Client: What surface does this nanobody cover on its target, a fungal peptidylprolyl isomerase?

Consultant: An aromatic pocket and its arginine-rich rim. The structures are computed, and every statement about binding rests on a prediction of the interface, not a measurement.

Client: The target is: MVNLTIEYLRHGDGVFFPKPGDAVKIHYTGKLQSGLVFDSSVERNDAFIMIIGRGRAIRGWEEAILQISLGSKVLLTVPPELAYGSRGFPPHIPPNATLLFEVELLELNGLGYTDPISTVGNGSHA

The starting nanobody, numbered sequentially, is: DVQLVESGGGLVNPGGSLRLSCAASGRSISTYTMGWFRQAPGKEREFVVAINPSGGTADAVSLEGRFTISRDNAKNTVYLQINSLRPEDTAVYYCASARRLRRIIVFDDDRFDYWGQGTLVTVSS

Backbone model:
Amino acid sequence: MVNLTIEYLRHGDGVFFPKPGDAVKIHYTGKLQSGLVFDSSVERNDAFIMIIGRGRAIRGWEEAILQISLGSKVLLTVPPELAYGSRGFPPHIPPNATLLFEVELLELNGLGYTDPISTVGNGSHA
Amino acid sequence: DVQLVESGGGLVNPGGSLRLSCAASGRSISTYTMGWFRQAPGKEREFVVAINPSGGTADAVSLEGRFTISRDNAKNTVYLQINSLRPEDTAVYYCASARRLRRIIVFDDDRFDYWGQGTLVTVSS
């Protein structure tokens, strides 16, 4: 049995986490376990906004995105029970598919991620 | 511009079946993704099932395949077959249409453009 897992590719700010009802702006790439990309906002250059916690996304996303902070980039492993189940979503998703998503939380309620290290700079130098 | 009118709601016994219809007018729905949503009393509206122009379908996993969407493009109509009805299926059921779904993992961000008025399904407890 495969469980939903969240592996960090880059940690976010550790402060601003989505709550149910929040607007989140996301980039993602979805792959089958074979490596076949079935959907990507990155390839389309088309980050999008959704309201999290409203049951409009596959369950794995509804659960996972609430657990990551603004600016996080994660690899999600989503079992079929939290995605498209035994039916799949033809022609893209076969039955009983475990899905891999690279997900980046770009904005939370219009607040964008600013890397604190980048904005601090090193303006104090000798 | 698409107008959607649901019908077929009513009072049913647990374990029964019900078929809802969604008649569309104004434009052909053959190129639209069509979906069913529901809203139980005191709860937020939730996704039930959708069908894309290619015939692909998606349903909420928690509904265990009890909800089946179909379309009849010649009649410009979408159907929702509900089997093994339970008291928790009591809700207003809405038909909705989207001109384009750019994503298959989210049925909210494509912003279903047109919505019906809803039809009430009550499952006796």

Substitutions are the binder's; the residues they touch are the target's. True or false: glycine 56 to serine, isoleucine 105 to serine, valine 106 to glycine and arginine 111 to glutamine would cost binding. In CDR2, Gly56 grazes Phe89 and Pro90. In CDR3, Ile105 and Val106 meet Trp61 and neighbouring aromatics, while Arg111 has no steady partner.

Consultant: True, predicted binding falls, and no reliable pose emerges. Removing hydrophobic bulk probably leaves the pocket underfilled.

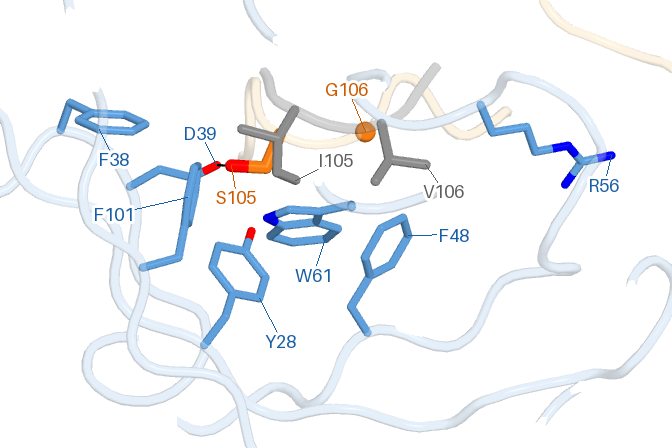
Isoleucine 105 to serine and valine 106 to glycine near target Phe48 and Trp61, with old side chains gray, new ones orange and the target blue. Dashes in these pictures mark polar contacts in a single prediction; the text goes by what most predictions agree on, which may be fewer bonds.

Client: Predict the consequence of threonine 57 to isoleucine with arginine 111 to glutamine. Thr57 brushes Gly88 and Phe89.

Consultant: Much stronger predicted engagement; both carry forward in the current lead. Ile57 lies against Arg87, plausibly using its hydrocarbon stem. Gln111 has no steady contact, but neither substitution is isolated.

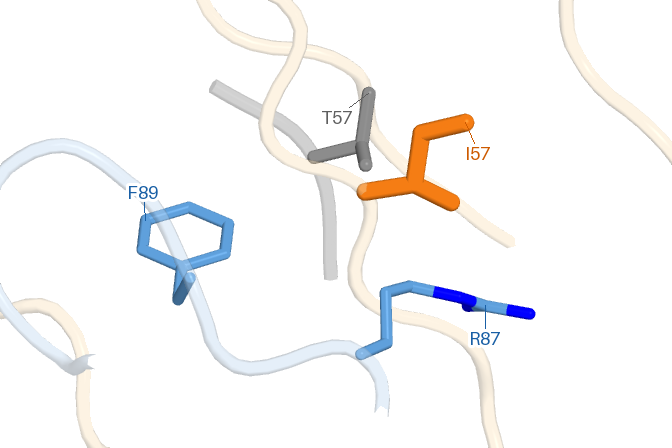
Threonine 57 to isoleucine beside target Arg87 and Phe89.

Client: Claim: glycine 56 to serine with isoleucine 57 to leucine, at that Arg87 contact, binds about like the current lead. True or false?

Consultant: False; it is predicted to bind far worse. Ser56 meets Phe89, but Leu57 only skims Arg87, suggesting that shape matters along this loop.

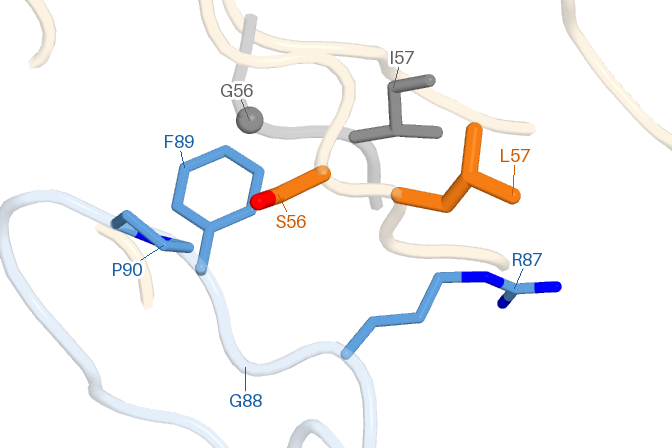
Glycine 56 to serine and isoleucine 57 to leucine along target Arg87 to Pro90.

Client: Before I order alanine 58 to proline, aspartate 59 to threonine, isoleucine 104 to threonine and phenylalanine 107 to tryptophan, do they hurt? Ala58 grazes Phe89, Asp59 grazes Arg87, Ile104 meets Phe38, Phe89, His92 and Ile93, and Phe107 rests on Phe89.

Consultant: Yes, predicted binding suffers. Pro58 and Trp107 reach Tyr84, and Thr59 brushes Arg59. Thr104 hydrogen-bonds to Asp39 but gives up isoleucine's hydrophobic contacts, a possible cause.

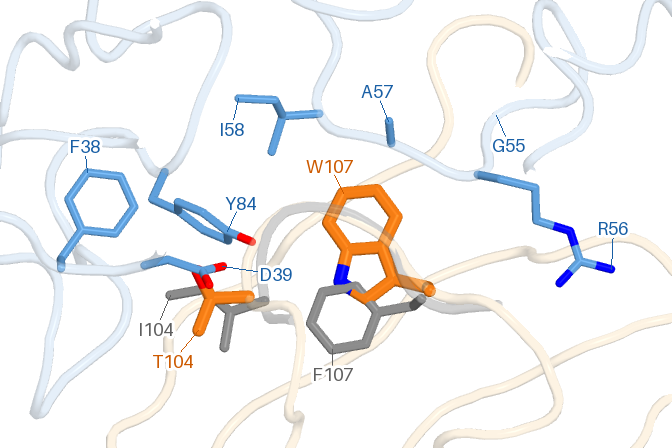
Isoleucine 104 to threonine and phenylalanine 107 to tryptophan near target Asp39 and Tyr84.

Client: Can I safely order arginine 103 to histidine with phenylalanine 107 to isoleucine? Arg103 lies on Phe48, and Phe107's backbone bonds to Arg56.

Consultant: No, binding is expected to drop. His103 keeps Phe48, but Ile107 loses the backbone bond and Phe89, perhaps loosening the loop.

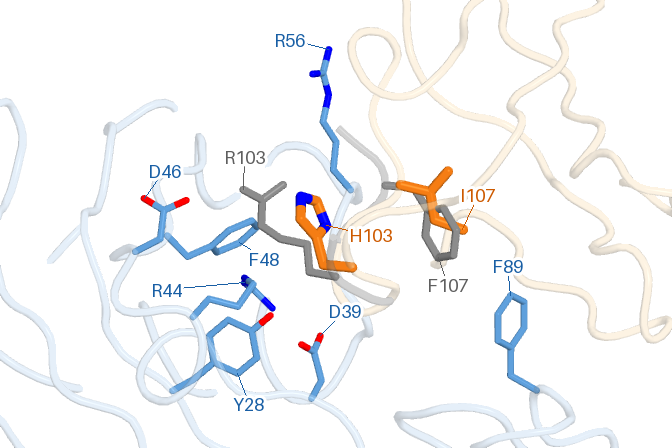
Arginine 103 to histidine and phenylalanine 107 to isoleucine near target Phe48 and Arg56.

Client: True or false: glycine 55 to glutamine, alanine 58 to phenylalanine, isoleucine 105 to proline and valine 106 to threonine would cost binding. Gly55 has no steady partner, Ala58 grazes Phe89, and the other two line the pocket around Trp61.

Consultant: False; predicted binding improves, and all four join the current lead. Gln55 brushes Pro90, Phe58 reaches target Ile58 and Tyr84, and Thr106 retains Phe48, Ala57 and Trp61. Pro105 sits among Tyr28, Trp61 and Phe101, perhaps resembling a prolyl substrate, though the credit cannot be divided.

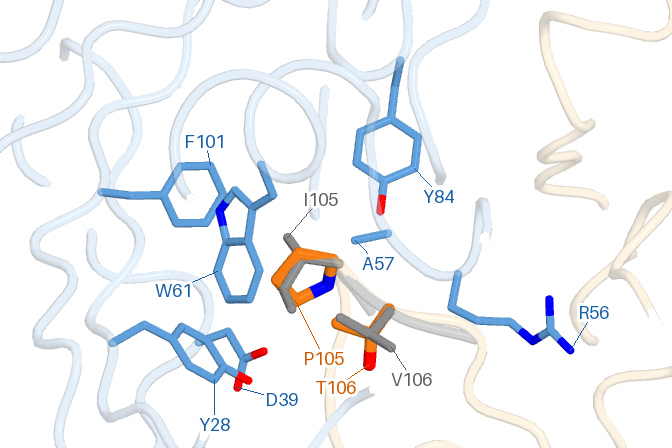
Isoleucine 105 to proline and valine 106 to threonine near target Tyr28, Trp61 and Phe101.

Client: Predict the consequence of serine 54 to threonine, arginine 102 to serine, proline 105 to isoleucine and aspartate 109 to glutamate. Ser54 touches Pro90 and Pro105 occupies the pocket; Arg102 and Asp109 form salt bridges with Asp46 and Arg56, respectively.

Consultant: Much weaker predicted engagement. Thr54 adds a hydrogen bond to Pro90, Ile105 occupies the pocket and Glu109 keeps its bridge. Ser102 loses Asp46, which may outweigh these.

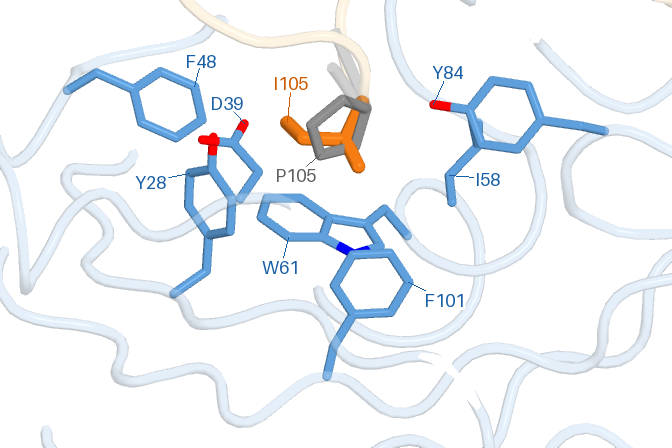
Proline 105 to isoleucine among target Tyr28, Trp61 and Phe101.

Client: Claim: threonine 106 to arginine with phenylalanine 107 to tyrosine matches the current lead. Thr106 touches Phe48, Ala57 and Trp61; Phe107 touches Phe89.

Consultant: False; predicted binding is far worse, with no dependable pose. A long, charged side chain probably fits poorly in threonine's hydrophobic niche.

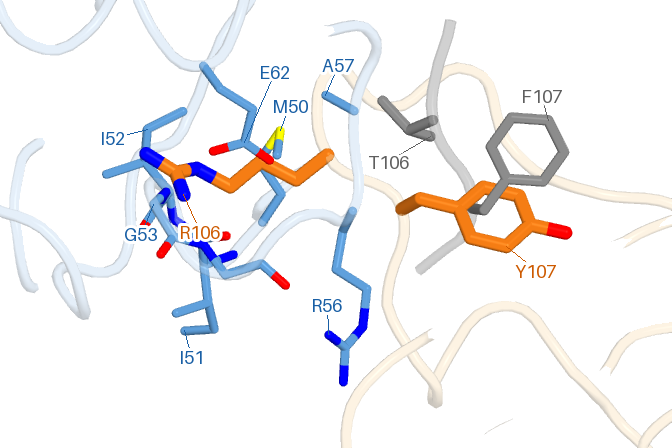
Threonine 106 to arginine and phenylalanine 107 to tyrosine, overlaid on the earlier pose near target Met50 and Arg56.

Client: Before I order isoleucine 57 to threonine, proline 105 to leucine, threonine 106 to isoleucine and aspartate 109 to glutamate, do they hurt? They alter the Arg87 contact, both residues beside Trp61 and the Arg56 bridge.

Consultant: Yes, predicted binding suffers badly. Yet Thr57 hydrogen-bonds to Arg87, Leu105 stays in the pocket, Ile106 adds Met50 and Glu109 keeps the bridge. The contacts leave this unexplained.

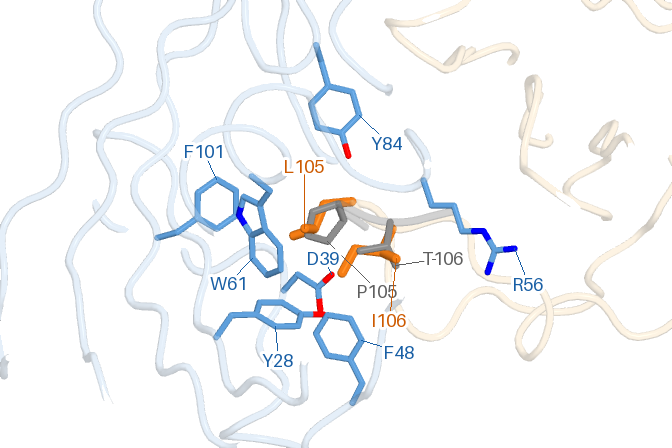
Proline 105 to leucine and threonine 106 to isoleucine near target Phe48 and Trp61.

Client: Can I safely order glycine 56 to serine, arginine 103 to phenylalanine, phenylalanine 107 to methionine and aspartate 108 to arginine? Gly56 and Phe107 border Phe89, Arg103 lies on Tyr28 and Phe48, and Asp108 skims Phe48, Met50 and Arg56.

Consultant: No, expected binding drops sharply, and the pose becomes uncertain. Added positive charge near Arg56 might contribute.

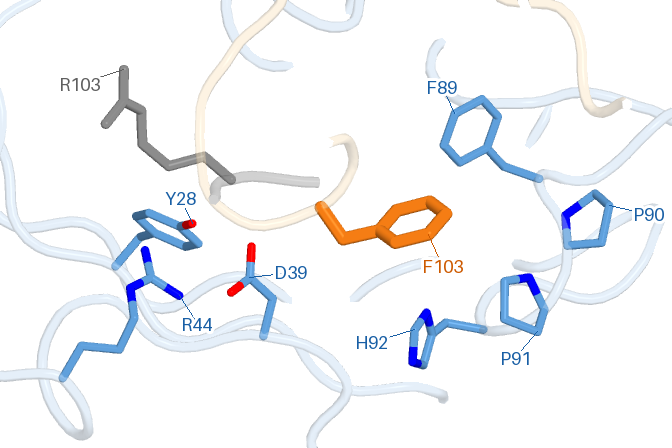
Arginine 103 to phenylalanine, overlaid on the earlier pose near target Tyr28 and Arg44.

Client: True or false: isoleucine 57 to valine, phenylalanine 58 to isoleucine, arginine 103 to histidine and aspartate 109 to leucine would cost binding. Their present partners include Arg87, Tyr84, Phe48 and Arg56, respectively.

Consultant: True, predicted binding declines. His103 hydrogen-bonds to Tyr28, Arg44 and Asp46, and binder Ile58 keeps Tyr84. However, Val57 leaves Arg87 and Leu109 cannot form a salt bridge, both plausible costs.

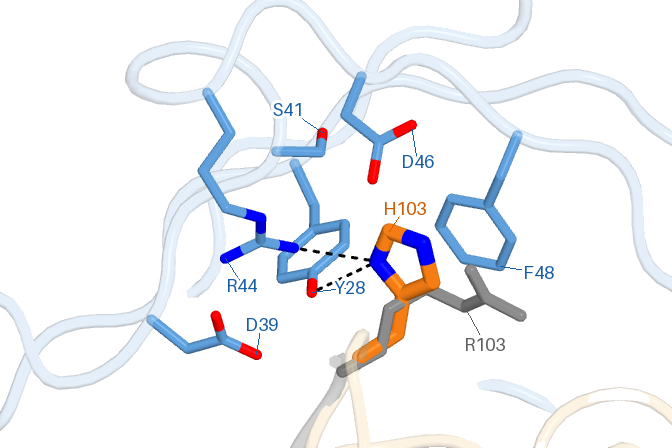
Arginine 103 to histidine near target Tyr28, Arg44 and Asp46.

Client: Predict the consequence of glycine 56 to serine with arginine 102 to leucine. Gly56 skims Phe89 and Pro90; Arg102 bonds to Arg44 and Asp46.

Consultant: Much weaker predicted engagement. Ser56 bonds to Gly88's backbone, but binder Asn52 loses its bond to Pro90 and binder Ile57 leaves Arg87. Leu102 keeps only the backbone bond to Arg44. Either disruption could matter.

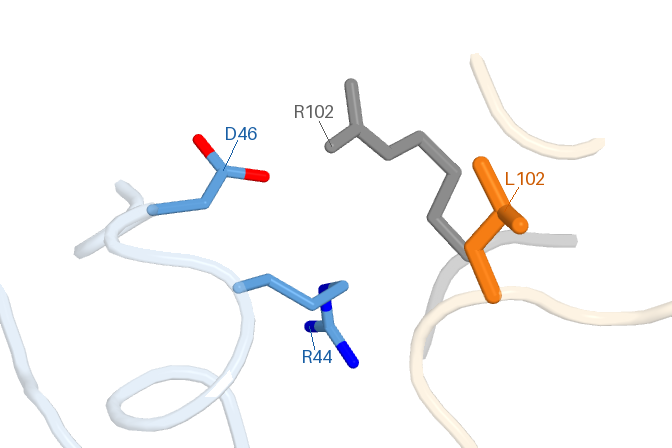
Arginine 102 to leucine beside target Arg44 and Asp46.

Client: Claim: arginine 103 to methionine with phenylalanine 107 to tyrosine matches the current lead. Arg103 touches Tyr28 and Phe48; Phe107 touches Arg56 and Phe89.

Consultant: False; it is modelled as far worse. Tyr107 loses Phe89, while Met103 moves toward His92 and takes over contacts from binder Ile104, suggesting the loop has slipped.

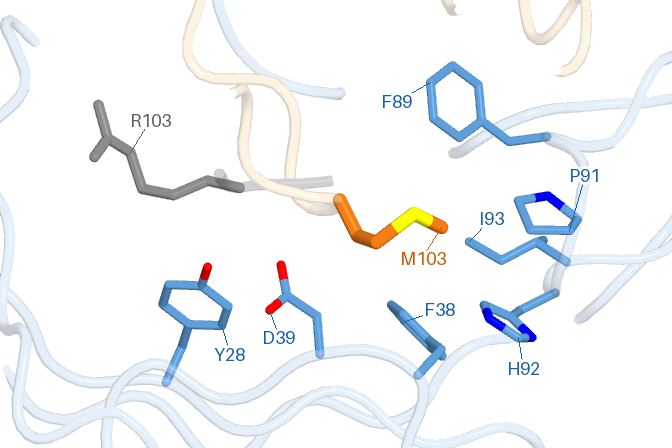
Arginine 103 to methionine near target Asp39, Phe89 and His92.

Client: Before I order asparagine 52 to serine, arginine 102 to histidine, proline 105 to phenylalanine and aspartate 109 to glutamate, do they hurt? Their present partners include Pro90, Asp46, Trp61 and Arg56, respectively.

Consultant: Yes, predicted binding suffers greatly. Ser52 and Glu109 preserve their contacts, but His102 loses Asp46. Phe105 enters the pocket, possibly crowding binder Thr106, which loses Trp61.

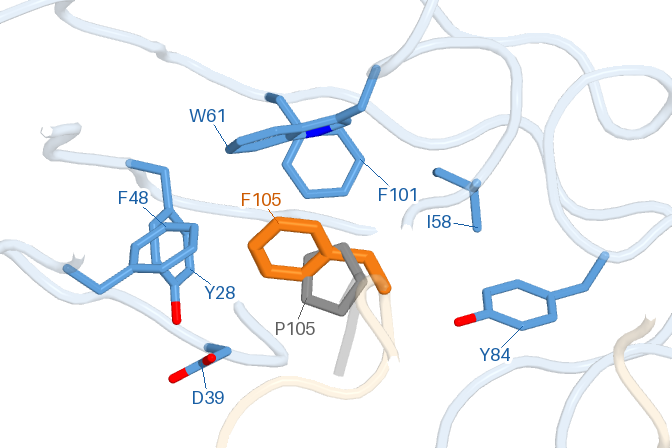
Proline 105 to phenylalanine among target Tyr28, Phe48 and Trp61.

Client: Can I safely order phenylalanine 58 to leucine with arginine 102 to leucine? Phe58 touches target Ile58 and Tyr84; Arg102 pairs with Asp46.

Consultant: No, expected binding falls steeply. Leu58 trades target Ile58 for Phe89, and Leu102 loses the salt bridge. Every Arg102 replacement fares badly, implicating that bridge, though none comes alone.

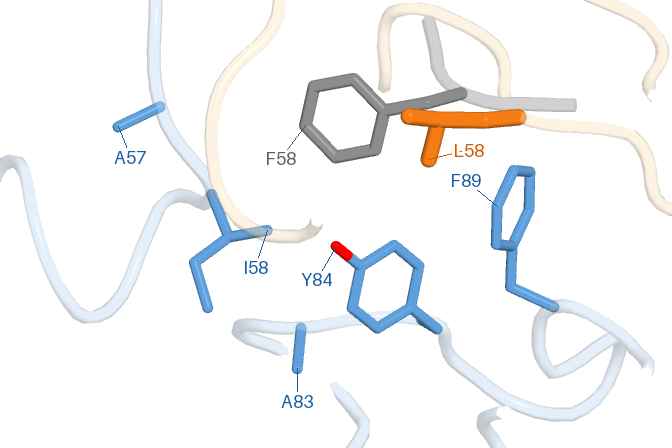
Phenylalanine 58 to leucine near target Ile58, Tyr84 and Phe89.

Client: Which design comes out best?

Consultant: The one carrying Gln55, Ile57, Phe58, Pro105, Thr106 and Gln111, predicted to bind far better than the start: DVQLVESGGGLVNPGGSLRLSCAASGRSISTYTMGWFRQAPGKEREFVVAINPSQGIFDAVSLEGRFTISRDNAKNTVYLQINSLRPEDTAVYYCASARRLRRIPTFDDDQFDYWGQGTLVTVSS

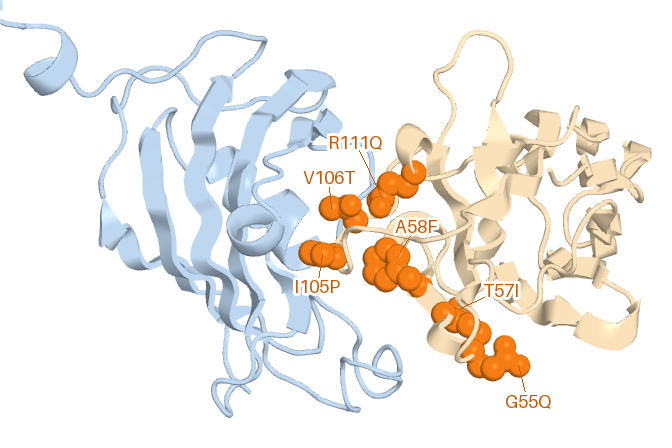
The final complex, with target pale blue, binder pale orange and substituted side chains as orange spheres.

Client: What does this target want from a binder?

Consultant: The predictions favor a CDR3 with hydrophobic Ile104 against target Phe38 and His92, compact Pro105 in the aromatic pocket, modest-sized Thr106 beside Trp61, and Phe107 on Phe89. Around these, they favor binder Arg102 pairing with target Asp46, Arg103 lying on Tyr28 and Phe48, and Asp109 pairing with Arg56. In CDR2, they favor Gly56, branched Ile57 against target Arg87, and aromatic Phe58 against Tyr84.

They disfavor serine at binder position 56, stripping hydrophobic bulk from the pocket, arginine at 106, and giving up the salt bridges. Because the substitutions come in groups, these preferences remain inferences.